# Minibinder variants against a Lactobacillaceae ArsR family transcriptional regulator

Target sequence: MSDYTTLQKNLSDVSGFLIALGDEKRQAIIIRLLEDVGCAGLQVPQLMAATQLSRPAVSHHLKVLRDAKIVDYRREGTKNFYYLTHVTSEIAKLQAFLTEAQEIMERGTLK

Starting binder, 93 residues: SVEEAVPLLKSIARSLFLIAIYTARRRGISRRVRRRARRVLREFERVPHFTLLGILQVLLNIAEIIAEAESEEPDEDRINEYLDNIAEINANS

The two are predicted to dock like this:
Amino acid sequence: MSDYTTLQKNLSDVSGFLIALGDEKRQAIIIRLLEDVGCAGLQVPQLMAATQLSRPAVSHHLKVLRDAKIVDYRREGTKNFYYLTHVTSEIAKLQAFLTEAQEIMERGTLK
Amino acid sequence: SVEEAVPLLKSIARSLFLIAIYTARRRGISRRVRRRARRVLREFERVPHFTLLGILQVLLNIAEIIAEAESEEPDEDRINEYLDNIAEINANS
Repeated sequence: MSDYTTLQKNLSDVSGFLIALGDEKRQAIIIRLLEDVGCAGLQVPQLMAATQLSRPAVSHHLKVLRDAKIVDYRREGTKNFYYLTHVTSEIAKLQAFLTEAQEIMERGTLK
Repeated sequence: SVEEAVPLLKSIARSLFLIAIYTARRRGISRRVRRRARRVLREFERVPHFTLLGILQVLLNIAEIIAEAESEEPDEDRINEYLDNIAEINANS
């Protein structure tokens, strides 16, 4: 039961990150941000132009990515400049979940 | 269901693979290794079917690449080992 509880906790810790990565429109945003060398940051209109998404759609996807700690922004006056984070804490959570899931599956594979 | 989970996991792995290549660039990983990573990604995209264990192993190796690239002194030989593992899974799928 403790192994099952630990697997549930590890999945819960990383589920928002996985959900954020599993959408093609959010992937398009990530790709555009990857092209922003030096991480100066992009504003919503630049992301709209690059992805062909509406302003409400881009804003929604940026919130999902920010809640998942994949992007952040800095504020200059009334403007937000979005950039990719280093994601190191989320990768550590993902490694923990995947290592445990693989171990469980390998035991089940040997049945 | 497992059949529904594998396509979603493949989409997630593609996103993480792109993040891995970006991270490698920002961290000064050589162009040779980054170009190899792009080739392995293209091969990954062409695999028609993964087993659940296979796609989870791909995801773990991608996460290991990101973690290594973000370490204080990234070891490109270790990154190549993780790319070897992904390429093997791609070829055996």

The site on the regulator is mostly helical and largely hydrophobic. Binder helix 1 lies against target Phe17, Leu21, Gly22, Gln27, Ile31 and Leu34, while helix 3 meets target His86, Ile91, Gln95, Leu98 and Met105.

All structures and binding outcomes here are computed predictions, unsupported by experiment. Each mutant is built on and compared with the reference, the best design so far. Substitutions are always in the binder and carry forward only when a mutant becomes the reference.

1. Introduce p.Ala63Gln and the result is a steep decline in predicted binding. Binder Ala63, on helix 3, sits just within reach of target Ile91, Leu94 and Gln95. With glutamine there, the complex cannot be modelled reliably, so the new contacts are unknown. A longer, polar side chain probably does not fit this tight, mostly nonpolar space.

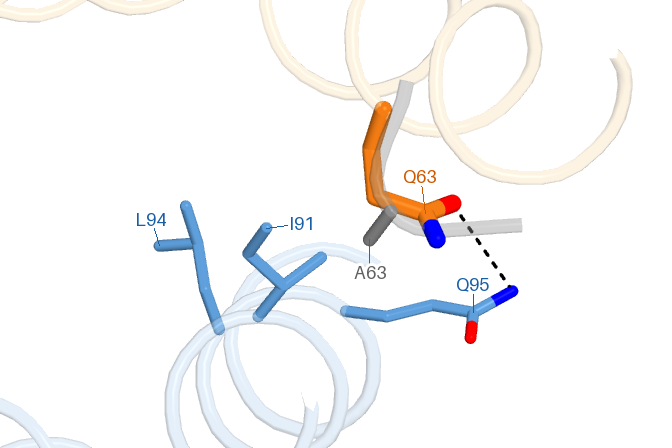
Binder p.Ala63Gln, with the old side chain in gray, the new one in orange, and target Ile91, Leu94 and Gln95 in blue. The close-ups each come from a single predicted structure, whose polar contacts are dashed; the text goes by what most predictions agree on, which may be fewer bonds.

2. The expected effect of p.Ser15Phe + p.Tyr22Arg on affinity is strongly detrimental. On helix 1, position 15 trades hydrogen bonds to target Gln27 and the Leu21 backbone for packing against Leu21, Gln27, Ile30 and Ile31. Binder Arg22 keeps tyrosine's contact with target Leu34 but loses Cys39 and Leu84, and hydrogen bonds to target Leu34 and His86 disappear elsewhere. The bulky ring, the new charge or both could be responsible.

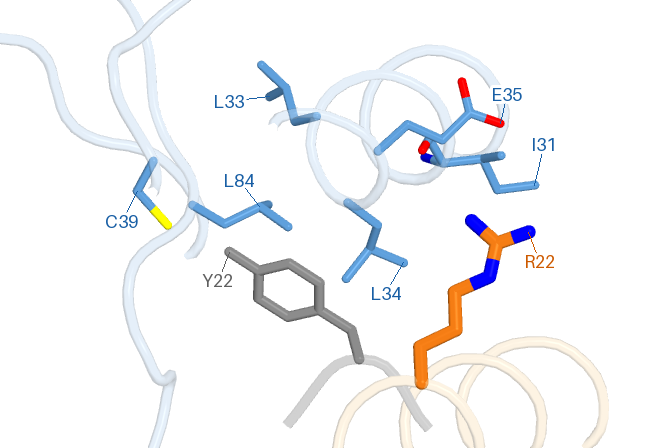
Binder p.Tyr22Arg among target residues including Leu34, Cys39 and Leu84.

3. Once p.Leu53His + p.Ile66Leu is introduced, the binder is predicted to hold the target more tightly. Both helix 3 positions keep their partners, target Met105 for 53 and Ile91 for 66. Elsewhere, binder Ile19 gains target Leu34 and binder Tyr22 loses target Leu84. A subtly better fit is plausible, though neither substitution can be credited alone. This mutant becomes the reference.

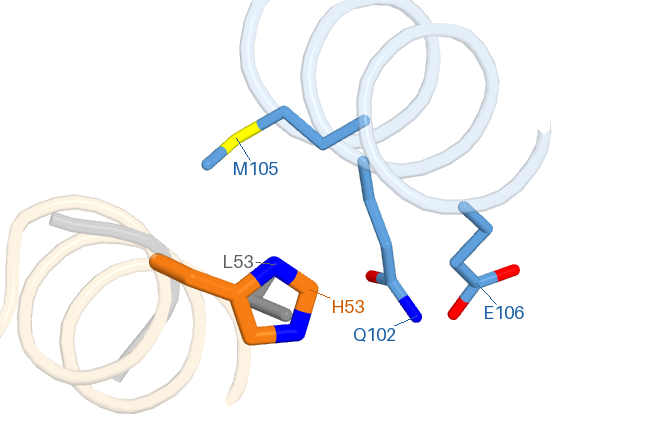
Binder p.Leu53His with target Gln102, Met105 and Glu106.

4. If p.Arg26Thr is tested, it is expected to come out far behind the reference. Binder Arg26, on helix 1, only grazes target His86, and threonine makes similarly faint contact with His86 and Cys39. Packing shifts along the helix: binder Leu18 and Tyr22 gain contacts, but binder Ile19 leaves target Ile30 and Leu34, and binder Ser15 stops packing against target Gln27. That rearrangement may account for the loss.

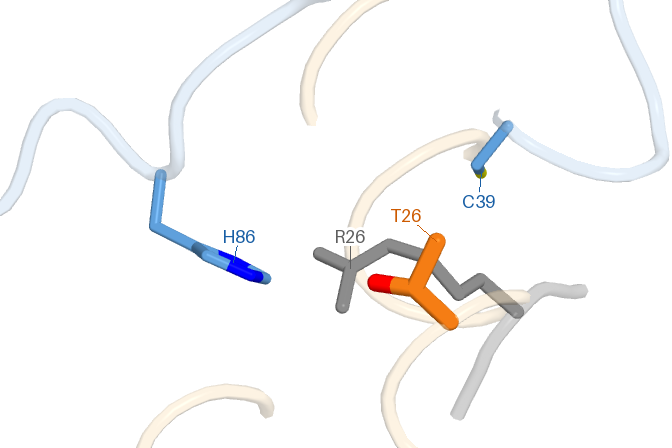
Binder p.Arg26Thr with target Cys39 and His86.

5. With p.Val33Ile in place, modelled binding is about the same as for the reference. Neither side chain at this helix 2 position makes lasting contact with the target, which probably explains the tolerance. Binder Ile19 loses target Leu34 at no evident cost.

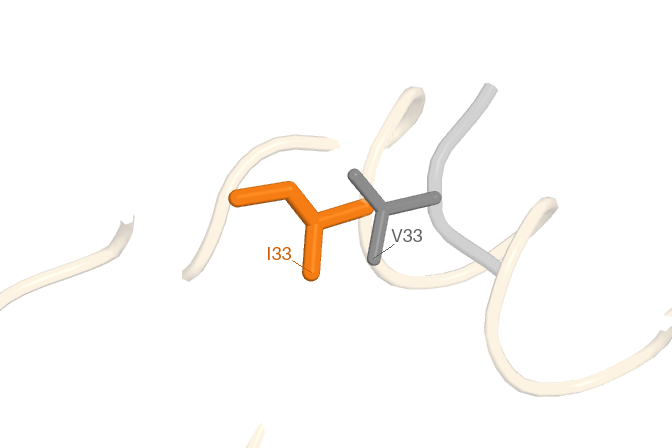
Binder p.Val33Ile, with no target residue near enough to draw.

6. Under p.Leu59Tyr, predicted binding is much worse. Binder Leu59, on helix 3, rests against target Leu98, and tyrosine reaches Leu94 as well. Binder Ala63 now presses on target Gln95, while binder Glu64 loses its hydrogen bond to that residue. A large ring with a hydroxyl probably suits this leucine patch poorly, despite the added contact.

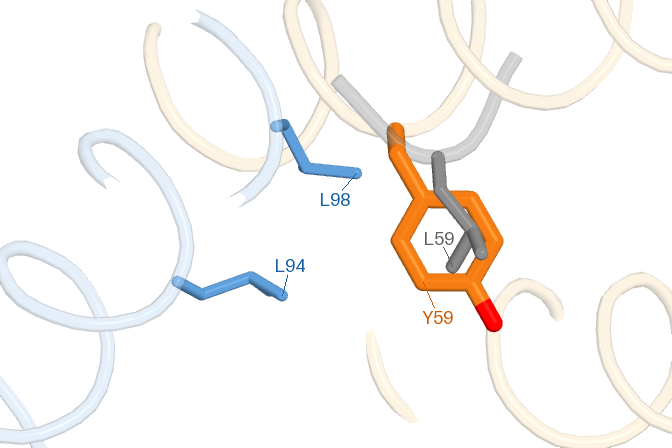
Binder p.Leu59Tyr with target Leu94 and Leu98.

7. Introduce p.His53Val and there is no real shift in computed binding. Valine lies against target Met105 just as histidine does, so this contact seems not to need the imidazole ring. The reference keeps His53.

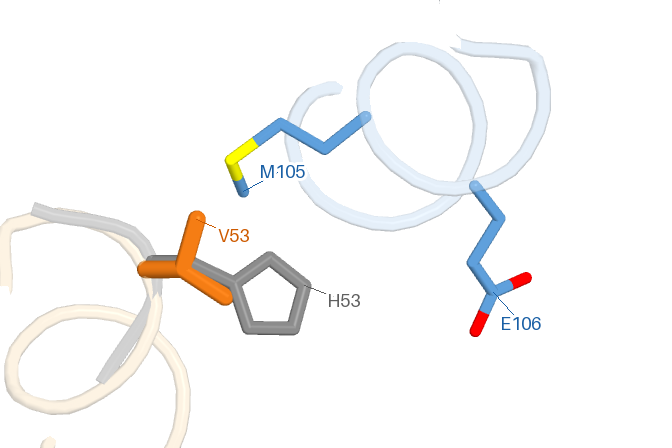
Binder p.His53Val with target Met105 and Glu106.

8. The expected effect of p.Ala67Leu on affinity is beneficial. Alanine at this helix 3 position scarcely reaches target Ile91 and Gln95, whereas leucine nestles against both and against Ala92. It probably buries nonpolar surface that the methyl group leaves uncovered. Binder Tyr22, Arg26 and Leu60 also gain packing, although binder Ser15 loses some and binder Glu70 gives up its hydrogen bond to target His86. This mutant becomes the reference.

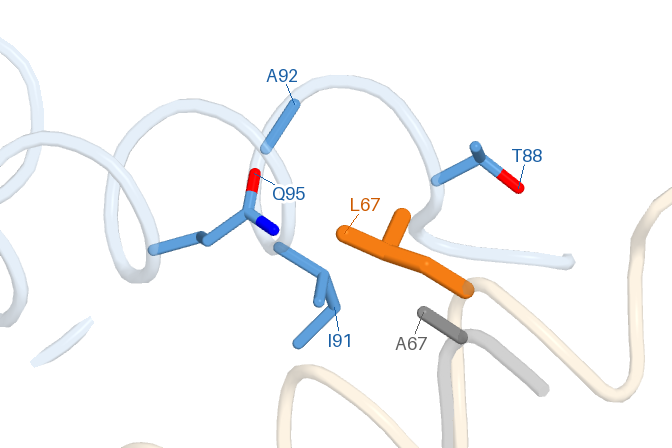
Binder p.Ala67Leu with target Thr88, Ile91, Ala92 and Gln95.

9. Once p.Leu16Val + p.Glu70Asp is introduced, the binder is predicted to hold the target much as before. The shorter Val16 on helix 1 gives up close packing against target Phe17 and Leu21. On helix 3, position 70 exchanges contact with target His86 for a hydrogen bond to target Thr88, and binder Leu59 gains target Leu94. Losses and gains may cancel, or each may be small.

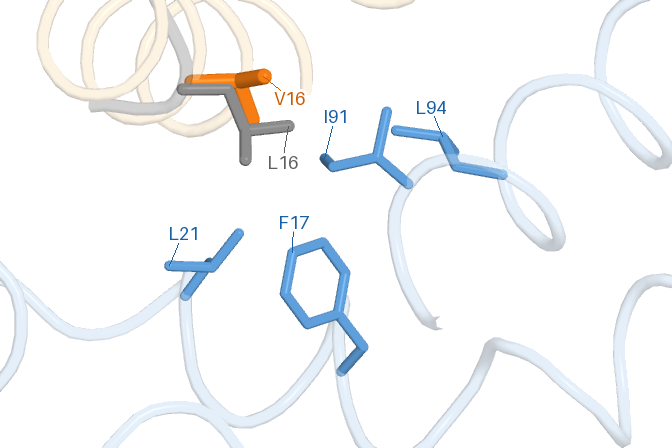
Binder p.Leu16Val with target Phe17, Leu21, Ile91 and Leu94.

10. If p.Ile12Lys + p.Glu64Ile is tested, predictions put it far behind the reference. Binder Ile12 normally covers target Leu21 and Gly22, and binder Glu64 hydrogen bonds to target Gln95. The mutant yields no trustworthy bound structure. Placing a charge on a nonpolar patch and removing a hydrogen-bonding side chain are both plausible causes.

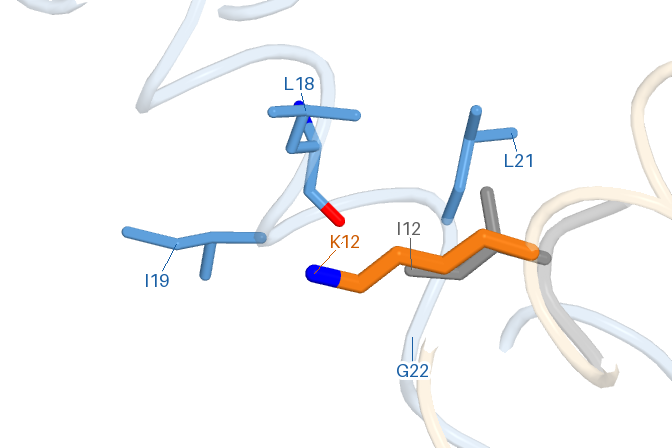
Binder p.Ile12Lys with target Leu18, Ile19, Leu21 and Gly22.

11. With p.Leu60Phe in place, modelled binding is weaker than for the reference. Leucine at this helix 3 position spans target Gln95 and Leu98, while phenylalanine contacts Leu98 and Gln102. Binder Glu64 also stops packing against target Gln95, which suggests that the rigid ring loosens the fit around that glutamine.

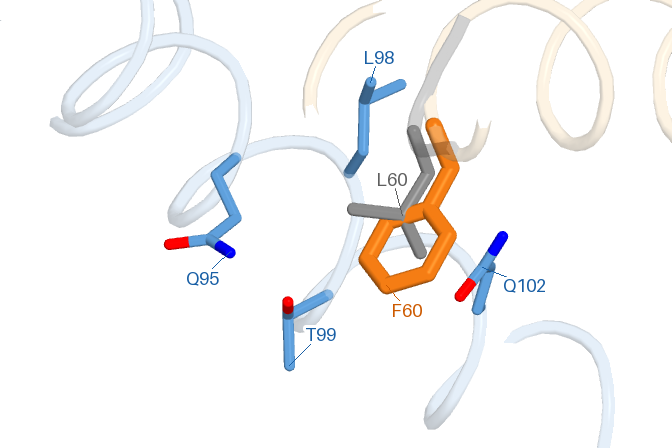
Binder p.Leu60Phe with target Gln95, Leu98, Thr99 and Gln102.

12. Under p.Leu8Gly, predicted binding is essentially unaffected. Binder Leu8, early in helix 1, touches target Gly22, and glycine makes no persistent contact. This peripheral packing appears to contribute little.

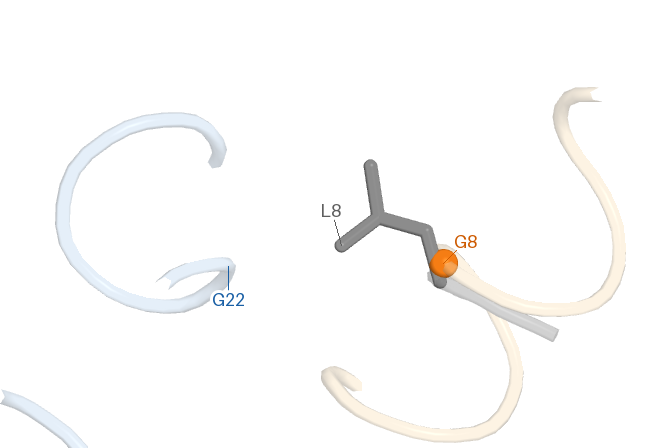
Binder p.Leu8Gly with target Gly22.

13. Introduce p.Ile12Met + p.Arg25Val and computed binding falls sharply. Position 12 shifts from target Leu21 and Gly22 to target Leu18, and position 25 loses a faint contact with target Val37. Binder Ser11 and Arg14 gain hydrogen bonds, but binder Leu8, Tyr22 and Arg26 lose packing. Helix 1 seems to sit differently, and either substitution could be the cause.

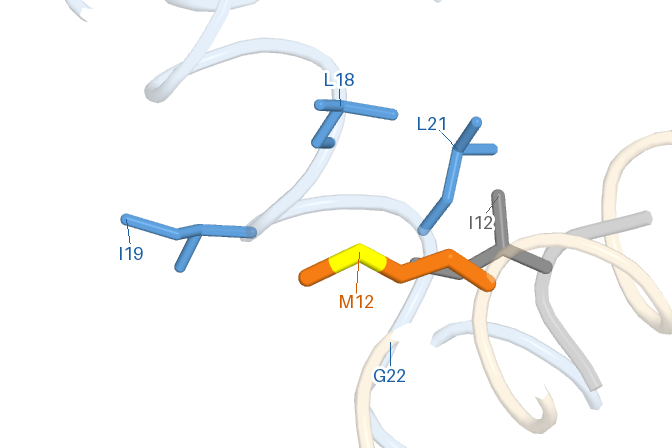
Binder p.Ile12Met with target Leu18, Ile19, Leu21 and Gly22.

14. The expected effect of p.Gln57Ser on affinity is negligible. Glutamine at this helix 3 position only brushes target Gln102, whereas serine hydrogen bonds to it. The new bond may simply replace ones that both groups would otherwise make with water.

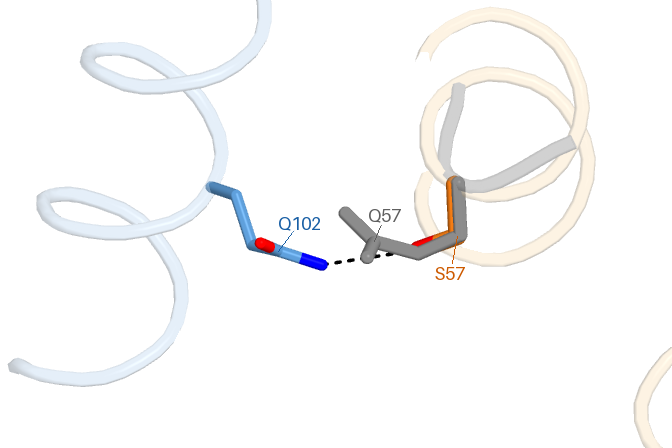
Binder p.Gln57Ser with target Gln102.

15. Once p.Leu18Arg is introduced, the binder is modelled as binding about as tightly as before. Both side chains reach from helix 1 to target Ile31. Arginine's aliphatic stem can probably stand in for leucine while its charge stays in solvent.

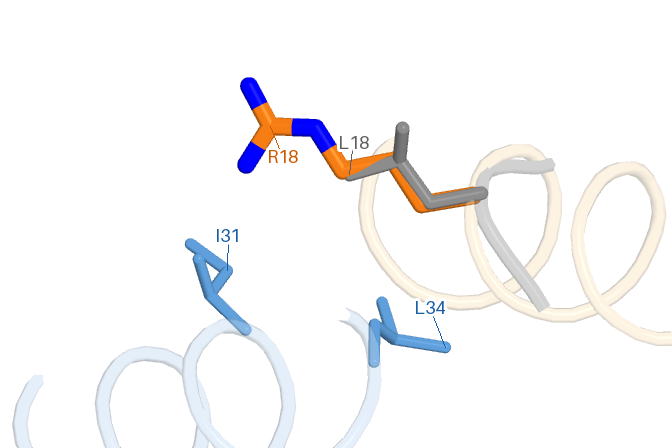
Binder p.Leu18Arg with target Ile31 and Leu34.

16. If p.Leu18Tyr is tested, it is expected to come out level with the reference. Tyrosine preserves leucine's contact with target Ile31, while binder Tyr22 loses target Cys39. Binder position 18 appears to accept quite different side chains that offer some nonpolar surface.

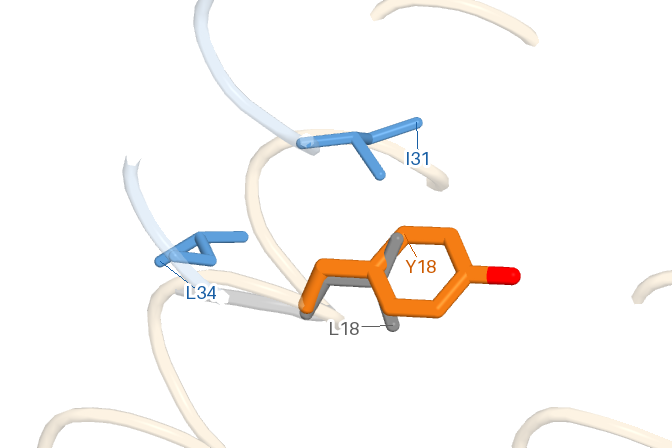
Binder p.Leu18Tyr with target Ile31 and Leu34.

17. With p.Ser15Ile in place, predicted binding is stronger than for the reference. Binder Ser15, hydrogen bonded in the starting design, only skims target Gln27 in the reference. Isoleucine fits against target Gln27, Ile30 and Ile31, probably covering hydrophobic surface that serine cannot, although binder Tyr22 loses target Cys39. Phenylalanine reaches the same patch in mutant 2, where its bulk or the accompanying Arg22 may outweigh any benefit. This mutant becomes the reference.

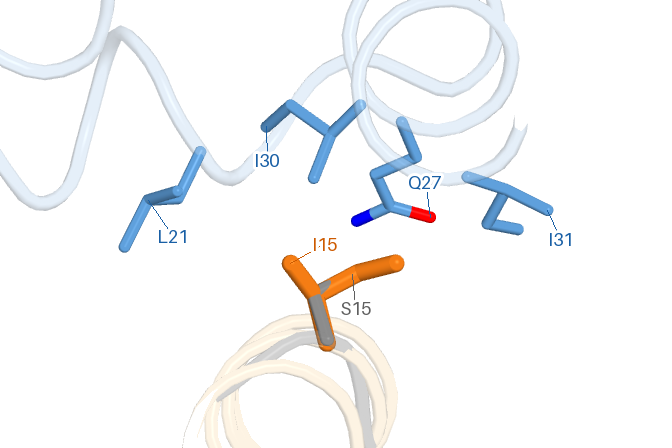
Binder p.Ser15Ile with target Leu21, Gln27, Ile30 and Ile31.

The best design of the series carries p.Ser15Ile + p.Leu53His + p.Ile66Leu + p.Ala67Leu. Its interface is modelled with confidence, and its predicted binding is far better than that of the starting binder.

Final binder sequence: SVEEAVPLLKSIARILFLIAIYTARRRGISRRVRRRARRVLREFERVPHFTLHGILQVLLNIAEILLEAESEEPDEDRINEYLDNIAEINANS

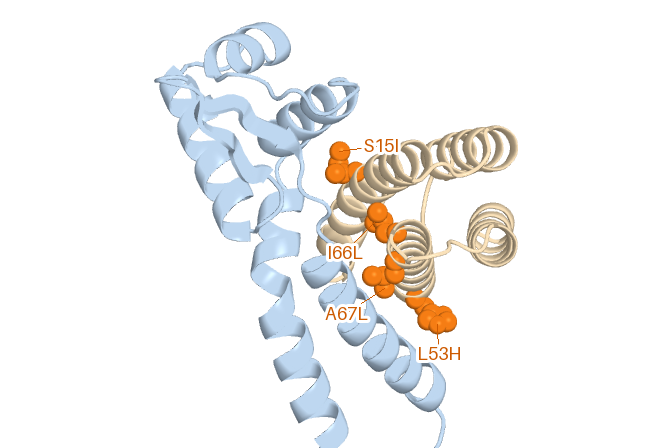
The final complex, with the target in pale blue, the binder in pale orange and the side chains that differ from the start as orange spheres.

Against this target, the predictions favor medium-sized aliphatic side chains along two binder helices. On helix 1, Ile12 covers target Leu18, Leu21 and Gly22, Ile15 covers target Gln27, Ile30 and Ile31, and Ile19 and Tyr22 meet target Leu34. On helix 3, Leu56, Leu59 and Leu60 gather around target Leu98, and Leu66 and Leu67 around target Ile91. The clearest gains come from enlarging the small residues at binder positions 15 and 67, whereas position 63 is best left as alanine. Polar contacts complete the modelled interface, with binder Ser11, Arg26 and Glu64 hydrogen bonding to target Gln27, His86 and Gln95, respectively.

The predictions disfavor aromatic rings at binder positions 59 and 60, glutamine at 63 and threonine at 26. Replacing binder Ile12, Tyr22, Arg25 or Glu64 also looks risky, though that evidence comes only from double mutants. Positions 8, 18, 33, 53 and 57 tolerate the single substitutions tried and appear to leave the most freedom.